Scientist: The starting design is a 68-residue helical minibinder against a DUF3617 family protein from Gammaproteobacteria.

The target sequence: MKKTLFCLAMLMSGSLLASTDHYILRDGNHVHHLKVKKLNEEYTVEMDIDFEPNAEEKNSKPCDAEVSGEAKVIGENKIQLKKHSEGEANYCTLDITLSPTGAKVDQSKDCDNFVTGICHFTSEGKEIPKIK

The starting binder: GSIYDLSEEEIRALYEKYKDELIRVGREREEYEQLEEYLELLREEEKKGRYAFAARLAMRFIKYVENA

Folding the sequences together gives this model.
């Protein structure tokens, strides 16, 4: 009578060549903080933005927002995140152009429905520097 | 956000707590290179007195490490 001997080989011992690139840009009181994780051919993106007013902007309210999810390759060095609010017809689309030194983020108009105040996901053509 | 409803003293205390946690989890998960980069970012925010954002940045690192 042989007893079941389970080799738990469920753990994929795959290469796990995952890497996460971190990008941050402070532009005055606006901060863009982007993380791009690549595992095999899959991209996961998290885009965080902040606005923290100072005394000179006391009539402006602080704001922040985040969108995250899987991104698709749409071109050479270009990936796209689409985020849909459940129950809404609006999509926030981020087109992210990657380079060795940084990333640029362009947003669709509907991304304005995912933020308040003067917060925005677009980097407005500025490069968000890659930190090591 | 709720952090902006706190006093400056409360925000600084929260920041110190998150910074300590950031160091602990970064070392525990052996994320040494990213930990050092984030500590430098936090130092720059501290120099400018931007503790609310520094706390949020520390929290994002903790989330990153815990989900990595």
């Amino acid at each position: 009578m042989k007893k079941t001997l389970f080799c738990l080989a469920m753990l994929m011992s795959g290469s796990l060549l995952a890497s996460t690139d971190h990008y941050i840009l402070r532009d005055g009181n606006h901060v863009h903080h982007l993380k791009v994780k690549k595992l095999n051919e899959e991209y996961t993106v998290e885009m965080d933005i902040d606005f923290e007013p100072n005394a000179e902007e006391k009539n402006s309210k602080p704001c922040d927002a985040e969108v995250s999810g899987e991104a698709k390759v749409i071109g050479e060095n270009k990936i796209q995140l689409k985020k849909h609010s459940e129950g809404e017809a609006n999509y926030c689309t981020l087109d992210i152009t990657l380079s060795p030194t940084g990333a640029k983020v362009d947003q669709s108009k509907d991304c304005d429905n995912f933020v308040t105040g003067i917060c925005h996901f677009t980097s407005e053509g500025k490069e968000i520097p890659k930190i090591k | 956000g709720s952090i902006y409803d706190l006093s400056e003293e409360e925000i600084r205390a929260l920041y110190e707590k998150y910074k300590d946690e950031l160091i602990r989890v970064g070392r525990e998960r052996e994320e040494y290179e990213q930990l050092e980069e984030y500590l430098e970012l936090l130092r720059e925010e501290e120099k400018k007195g931007r503790y609310a954002f520094a706390a949020r940045l520390a929290m994002r690192f903790i989330k990153y490490v815990e989900n990595a």

How does it sit?

Colleague: All the structures and binding effects here are computed, not measured. The binder lays helices 2 and 3 across the target's strands. Binder Tyr38 hydrogen-bonds to target His22 and His33, while binder Phe53, Leu57 and Tyr64 rest on target Val31, Ile24 and Thr20, respectively. Binder Arg56 and Arg60 form salt bridges with a patch of target aspartates.

Scientist: Take that as the baseline. If Phe53Tyr were made in the binder, would you call the result stronger or weaker?

Colleague: Much weaker, by prediction. Either ring lies against target Val31 and Asp50, though elsewhere binder Gln34 loses touch with target His22. The added hydroxyl may be costly to bury, but the contacts don't clearly explain so large a drop.

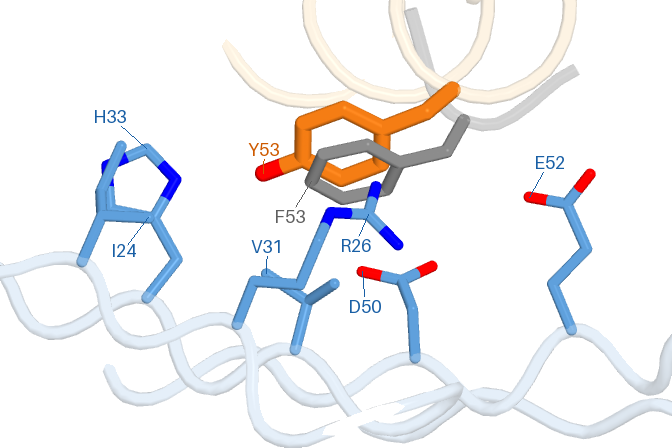
Phe53Tyr, with the old side chain gray, the new one orange, and target residues including Val31 and Asp50 blue. The close-ups each come from a single predicted structure, whose polar contacts are dashed; only those that persist from model to model count as bonds in the text.

Scientist: Would a mutant with Tyr4Ile, Arg56Asn and Arg60His outcompete the baseline for the target?

Colleague: No, it is expected to lose badly. In the baseline, binder Tyr4 reaches from a loop to target Glu52 and Pro62, and the helix 3 arginines pair with target Asp48, Asp50 and Asp64. The mutant cannot be placed reliably. Shorter, largely uncharged side chains probably serve that acidic patch poorly, although the three changes can't be separated.

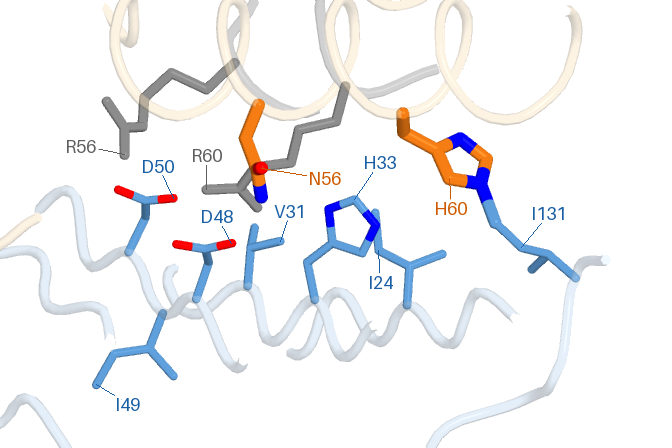
Arg60His and Arg56Asn, with target His33, Asp48 and Asp50.

Scientist: Do Gln34Phe, Tyr38Ala and Leu57Ala together strengthen the binder's hold?

Colleague: No, predicted binding gets far weaker. The original residues cover target His22, His33 and Ile24, and without them no dependable arrangement emerges. The alanines plausibly hollow out the middle of the interface, but no single change can be blamed.

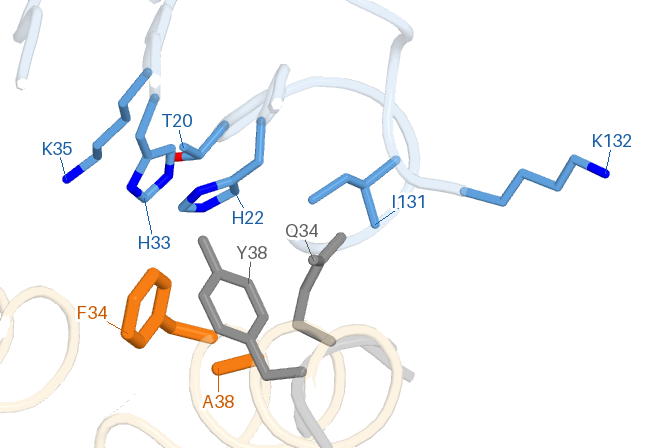
Tyr38Ala and Gln34Phe, with target His22, His33 and Lys132.

Scientist: Is Tyr38Leu alone harmful or helpful to the complex?

Colleague: Very harmful, as modelled. The tyrosine on helix 2 both presses against and hydrogen-bonds to target His22 and His33. Leucine remains hydrophobic but has neither ring nor hydroxyl, which may be why this mutant's position on the target is uncertain.

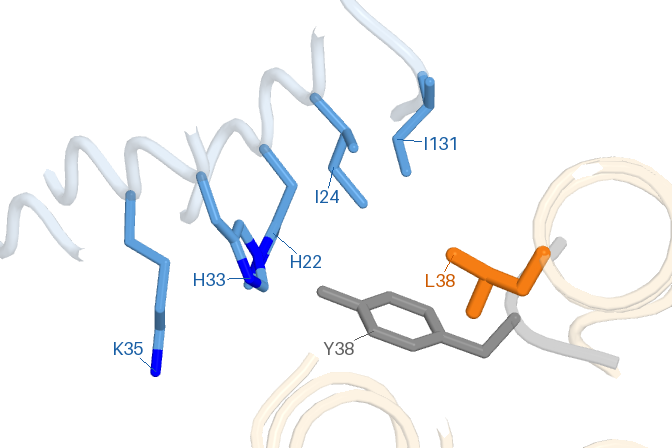
Tyr38Leu, with target His22, Ile24 and His33.

Scientist: Does Tyr64Met bring about stronger binding than the baseline's?

Colleague: No, computed binding weakens sharply. Binder Tyr64, late in helix 3, lies over target Thr20 and His22, whereas the mutant gives no trustworthy contacts. I suspect a flexible methionine is a poor substitute for a flat, rigid ring on that surface.

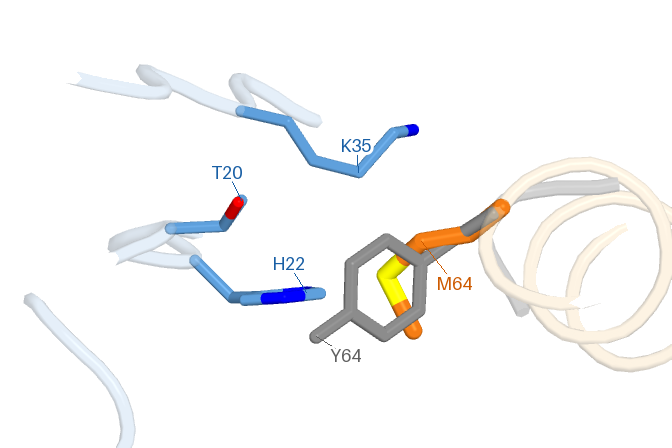
Tyr64Met laid onto the earlier design's pose, with target Thr20, His22 and Lys35.

Scientist: Pick the word for the Leu57Thr mutant's binding: stronger or weaker?

Colleague: Weaker, and by a wide predicted margin. Binder Leu57 makes a hydrophobic contact with target Ile24. Threonine is shorter, partly polar and less comfortable in a helix, any of which could explain why no clear binding mode appears.

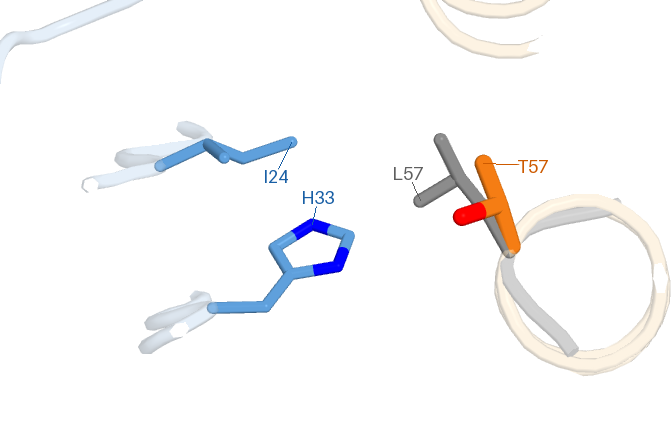
Leu57Thr, with target Ile24 and His33.

Scientist: If Ile11Arg were made, would you expect a stronger or weaker binder?

Colleague: Stronger, the prediction says. The isoleucine on helix 1 has no steady contact with the target, but the longer, positive arginine forms a salt bridge with Glu52 in a target loop. That pairing probably helps, as may new hydrogen bonds from binder Tyr4 to target Asp50 and from binder Gln34 to the backbone of target Lys132. This mutant becomes the baseline.

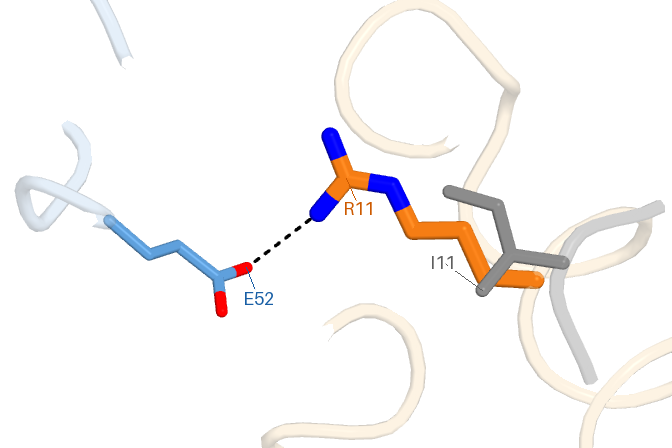
Ile11Arg, with target Glu52.

Scientist: Would adding Phe53Ile let it outcompete that new baseline?

Colleague: No, it is predicted to fall far behind. The phenylalanine covers target Val31 and Asp50, and with isoleucine the binder's placement becomes doubtful. Being hydrophobic is apparently not enough here, and the ring's shape may matter.

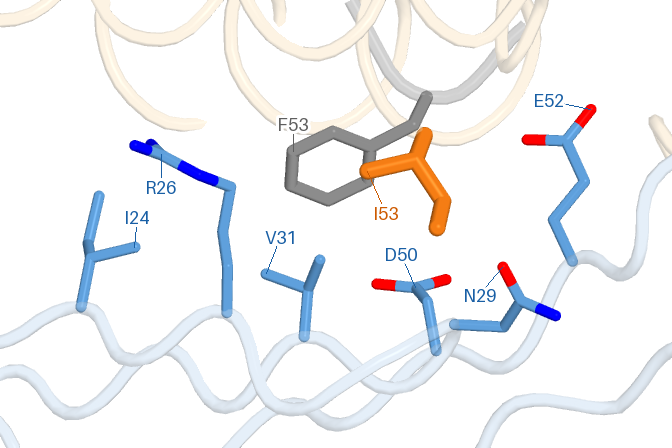
Phe53Ile, with target Ile24, Val31 and Asp50.

Scientist: Do Gln34Leu, Lys48Glu and Tyr64Phe tighten the binder's grip?

Colleague: Yes, they greatly strengthen modelled binding. Binder Leu34 stays against target His22 and Lys132, though it gives up the glutamine's hydrogen bond to the Lys132 backbone. Binder Phe64 keeps target Thr20 and His22 and also meets Lys35. Binder position 48 has no steady target contact before or after. More hydrophobic packing around target His22 is a reasonable explanation, but the credit belongs to the set. All three join Arg11 in the baseline.

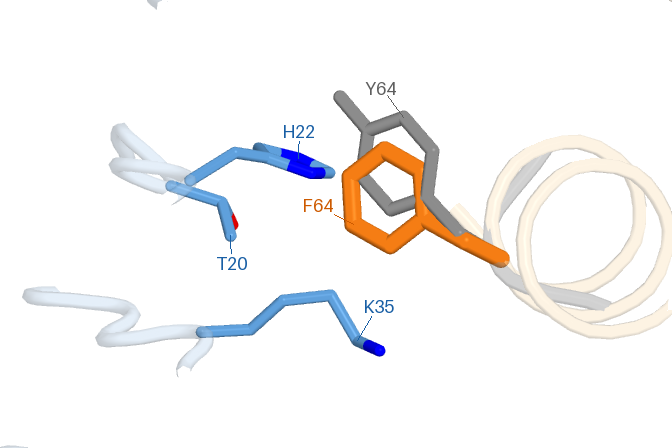
Tyr64Phe, with target Thr20, His22 and Lys35.

Scientist: Is the combination of Glu37Leu, Phe53Ile and Leu57Phe harmful or helpful?

Colleague: Severely harmful, according to the prediction. Yet each new side chain touches more: binder Leu37 meets target Ile131 and Lys132, binder Ile53 adds target Glu52, and binder Phe57 adds target Val31 and His33. Elsewhere, binder Glu44 gains a salt bridge to target Arg26, while binder Phe64 leaves target Lys35. Extra contacts need not mean a better fit, and Phe53Ile, unfavorable alone, may contribute to the loss.

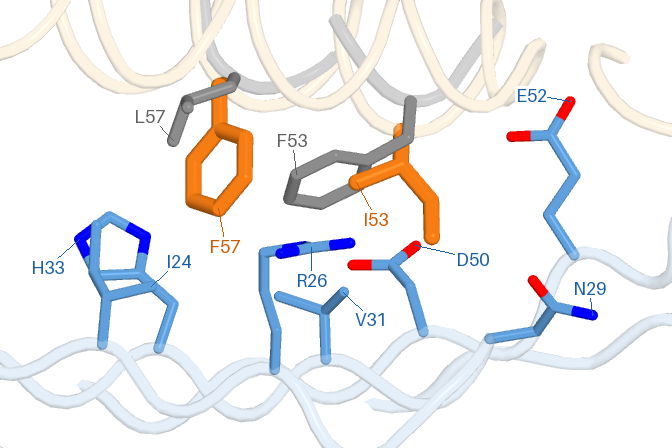
Phe53Ile and Leu57Phe, with target Ile24, Val31, His33 and Glu52.

Scientist: Does Phe53Glu give stronger binding than the baseline has?

Colleague: No, expected binding drops steeply. The ring on target Val31 and Asp50 is gone, and the complex has no well-defined arrangement. A carboxylate could repel that aspartate, but since tyrosine and isoleucine also fare poorly, losing phenylalanine's particular fit is the likelier common cause.

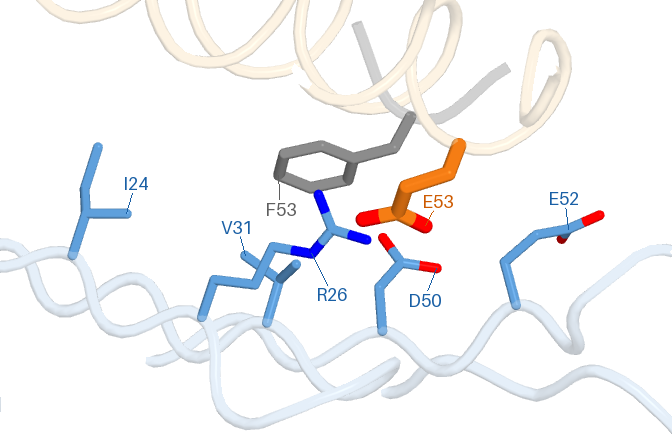
Phe53Glu, with target Val31, Asp50 and Glu52.

Scientist: Which word fits binding with Glu30Gly: stronger or weaker?

Colleague: Far weaker, as computed. Neither residue in this binder loop steadily touches the target, yet the binder shifts. Its Arg11 loses the salt bridge to target Glu52, and its Tyr38 loses the hydrogen bond to target His22. Binder Leu34 moves from target Lys132 toward Ile24 and His33. Glycine may loosen a loop that helps position the helices.

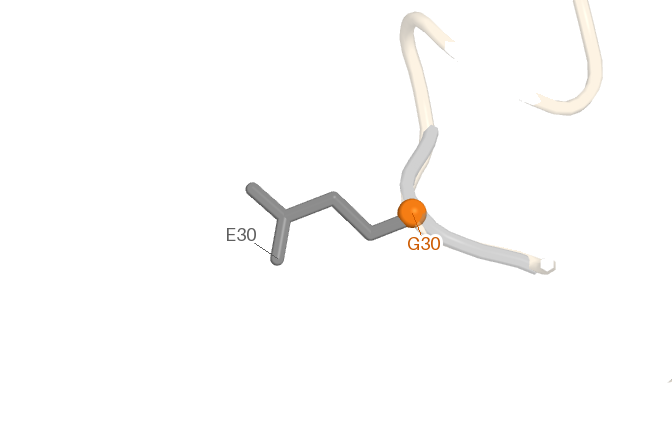
Glu30Gly, with the old binder laid onto the new pose and no target residue close enough to draw.

Scientist: If Arg11Ala, Ala52Met and Phe64Gly were made, would you call the binder stronger or weaker?

Colleague: Its predicted binding is much weaker. Binder Ala11 cannot form the salt bridge to target Glu52, and binder Gly64 only grazes target Thr20 and Lys35, losing His22 altogether. Binder Met52 merely brushes target Glu52, as the alanine does. The missing charge and ring are both plausible causes, and a new salt bridge from binder Lys63 to target Glu66 does not compensate.

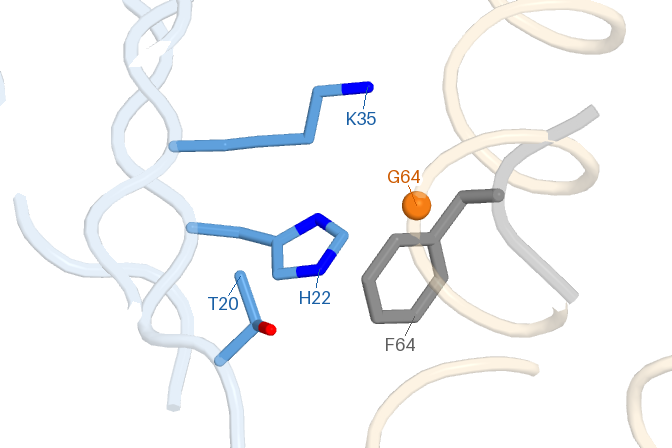
Phe64Gly, with target Thr20, His22 and Lys35.

Scientist: Would Leu57Phe by itself outcompete the baseline?

Colleague: No, it is expected to lose heavily. The ring keeps leucine's contact with target Ile24 and extends to Val31 and His33, while binder Phe53 picks up target Glu52. Those contacts don't explain the loss, though crowding is possible. With threonine also unfavorable, the site seems to suit leucine's size and shape.

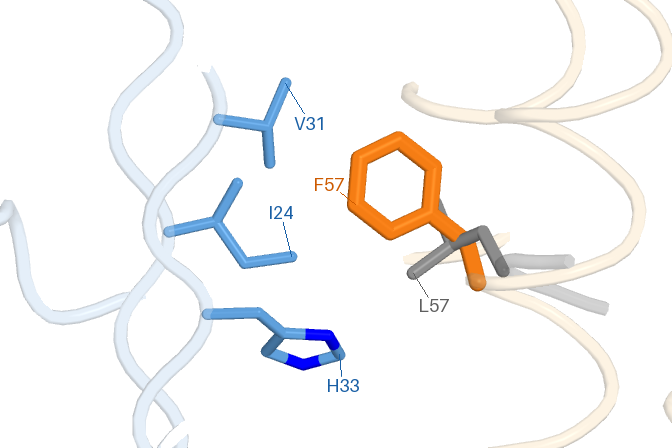
Leu57Phe, with target Ile24, Val31 and His33.

Scientist: Do Glu33Asp, Leu42Ile and Ala68Gln strengthen how the binder holds on?

Colleague: No, modelled binding stays roughly where it is. None of these positions, two in helix 2 and one at the binder's end, steadily contacts the target in either baseline or mutant, which may explain the tolerance. Binder Phe53 gains contact with target Ile24 without evident benefit, and the changes are not kept.

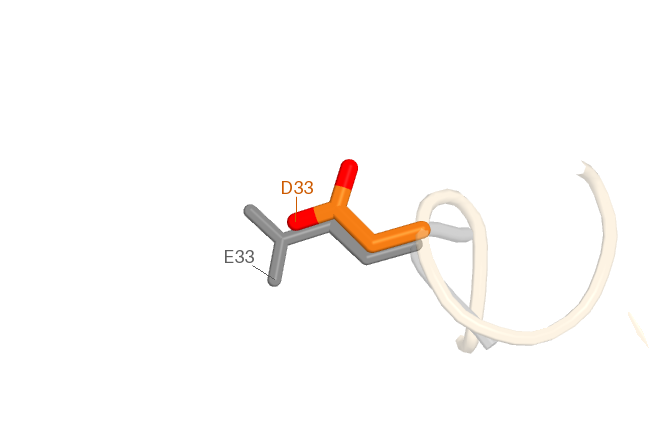
Glu33Asp, with no target residue near enough to draw.

Scientist: Is Tyr38Gln harmful or helpful to the complex?

Colleague: It is predicted to be very harmful. In the baseline, the tyrosine lies against target His22, His33 and Ile131 and hydrogen-bonds to the histidines. The mutant cannot be positioned with confidence. Glutamine offers hydrogen bonding and leucine offers hydrophobic bulk, yet neither substitutes, which suggests the site favors tyrosine's combination of ring and hydroxyl.

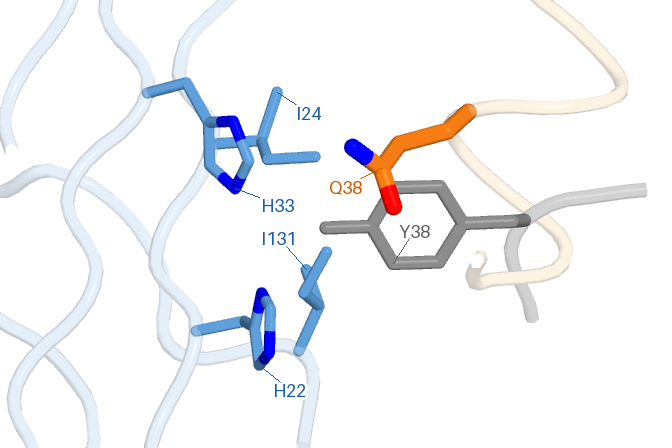
Tyr38Gln, with target His22, His33 and Ile131.

Scientist: Which design is best overall?

Colleague: The one carrying Ile11Arg, Gln34Leu, Lys48Glu and Tyr64Phe. It is predicted to bind far better than the start, with a confidently modelled interface.

Its sequence: GSIYDLSEEERRALYEKYKDELIRVGREREEYELLEEYLELLREEEKEGRYAFAARLAMRFIKFVENA

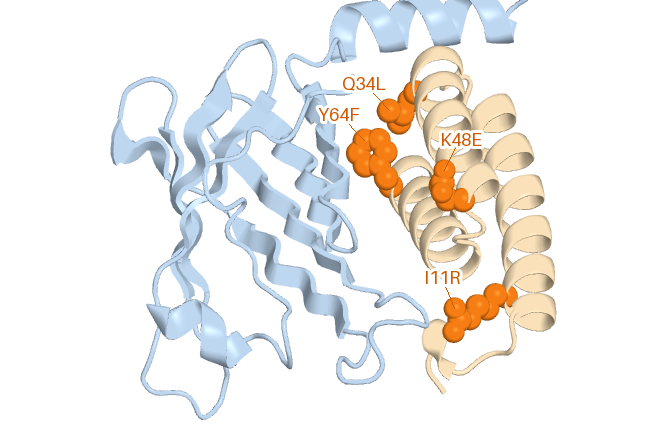
The whole final complex, with the target pale blue, the binder pale orange, and side chains that differ from the start as orange spheres.

Scientist: So what does this target want from a binder?

Colleague: The predictions favor a closely fitted, mostly hydrophobic center. On the binder, that means tyrosine at 38 for target His22 and His33, phenylalanine at 53 for target Val31 and Asp50, and leucine at 57 for target Ile24. Binder position 64 favors an aromatic ring over target Thr20 and His22. The best design has phenylalanine there and leucine at 34, though their benefit is seen only together with Lys48Glu.

Around that center, the predictions favor complementary charges: binder Arg11 for target Glu52 and, on evidence from a combined mutant, binder Arg56 and Arg60 for the target's aspartates. They argue against shrinking, enlarging or adding polarity to the central side chains, and against glycine at binder loop position 30, even though that position has no steady contact with the target.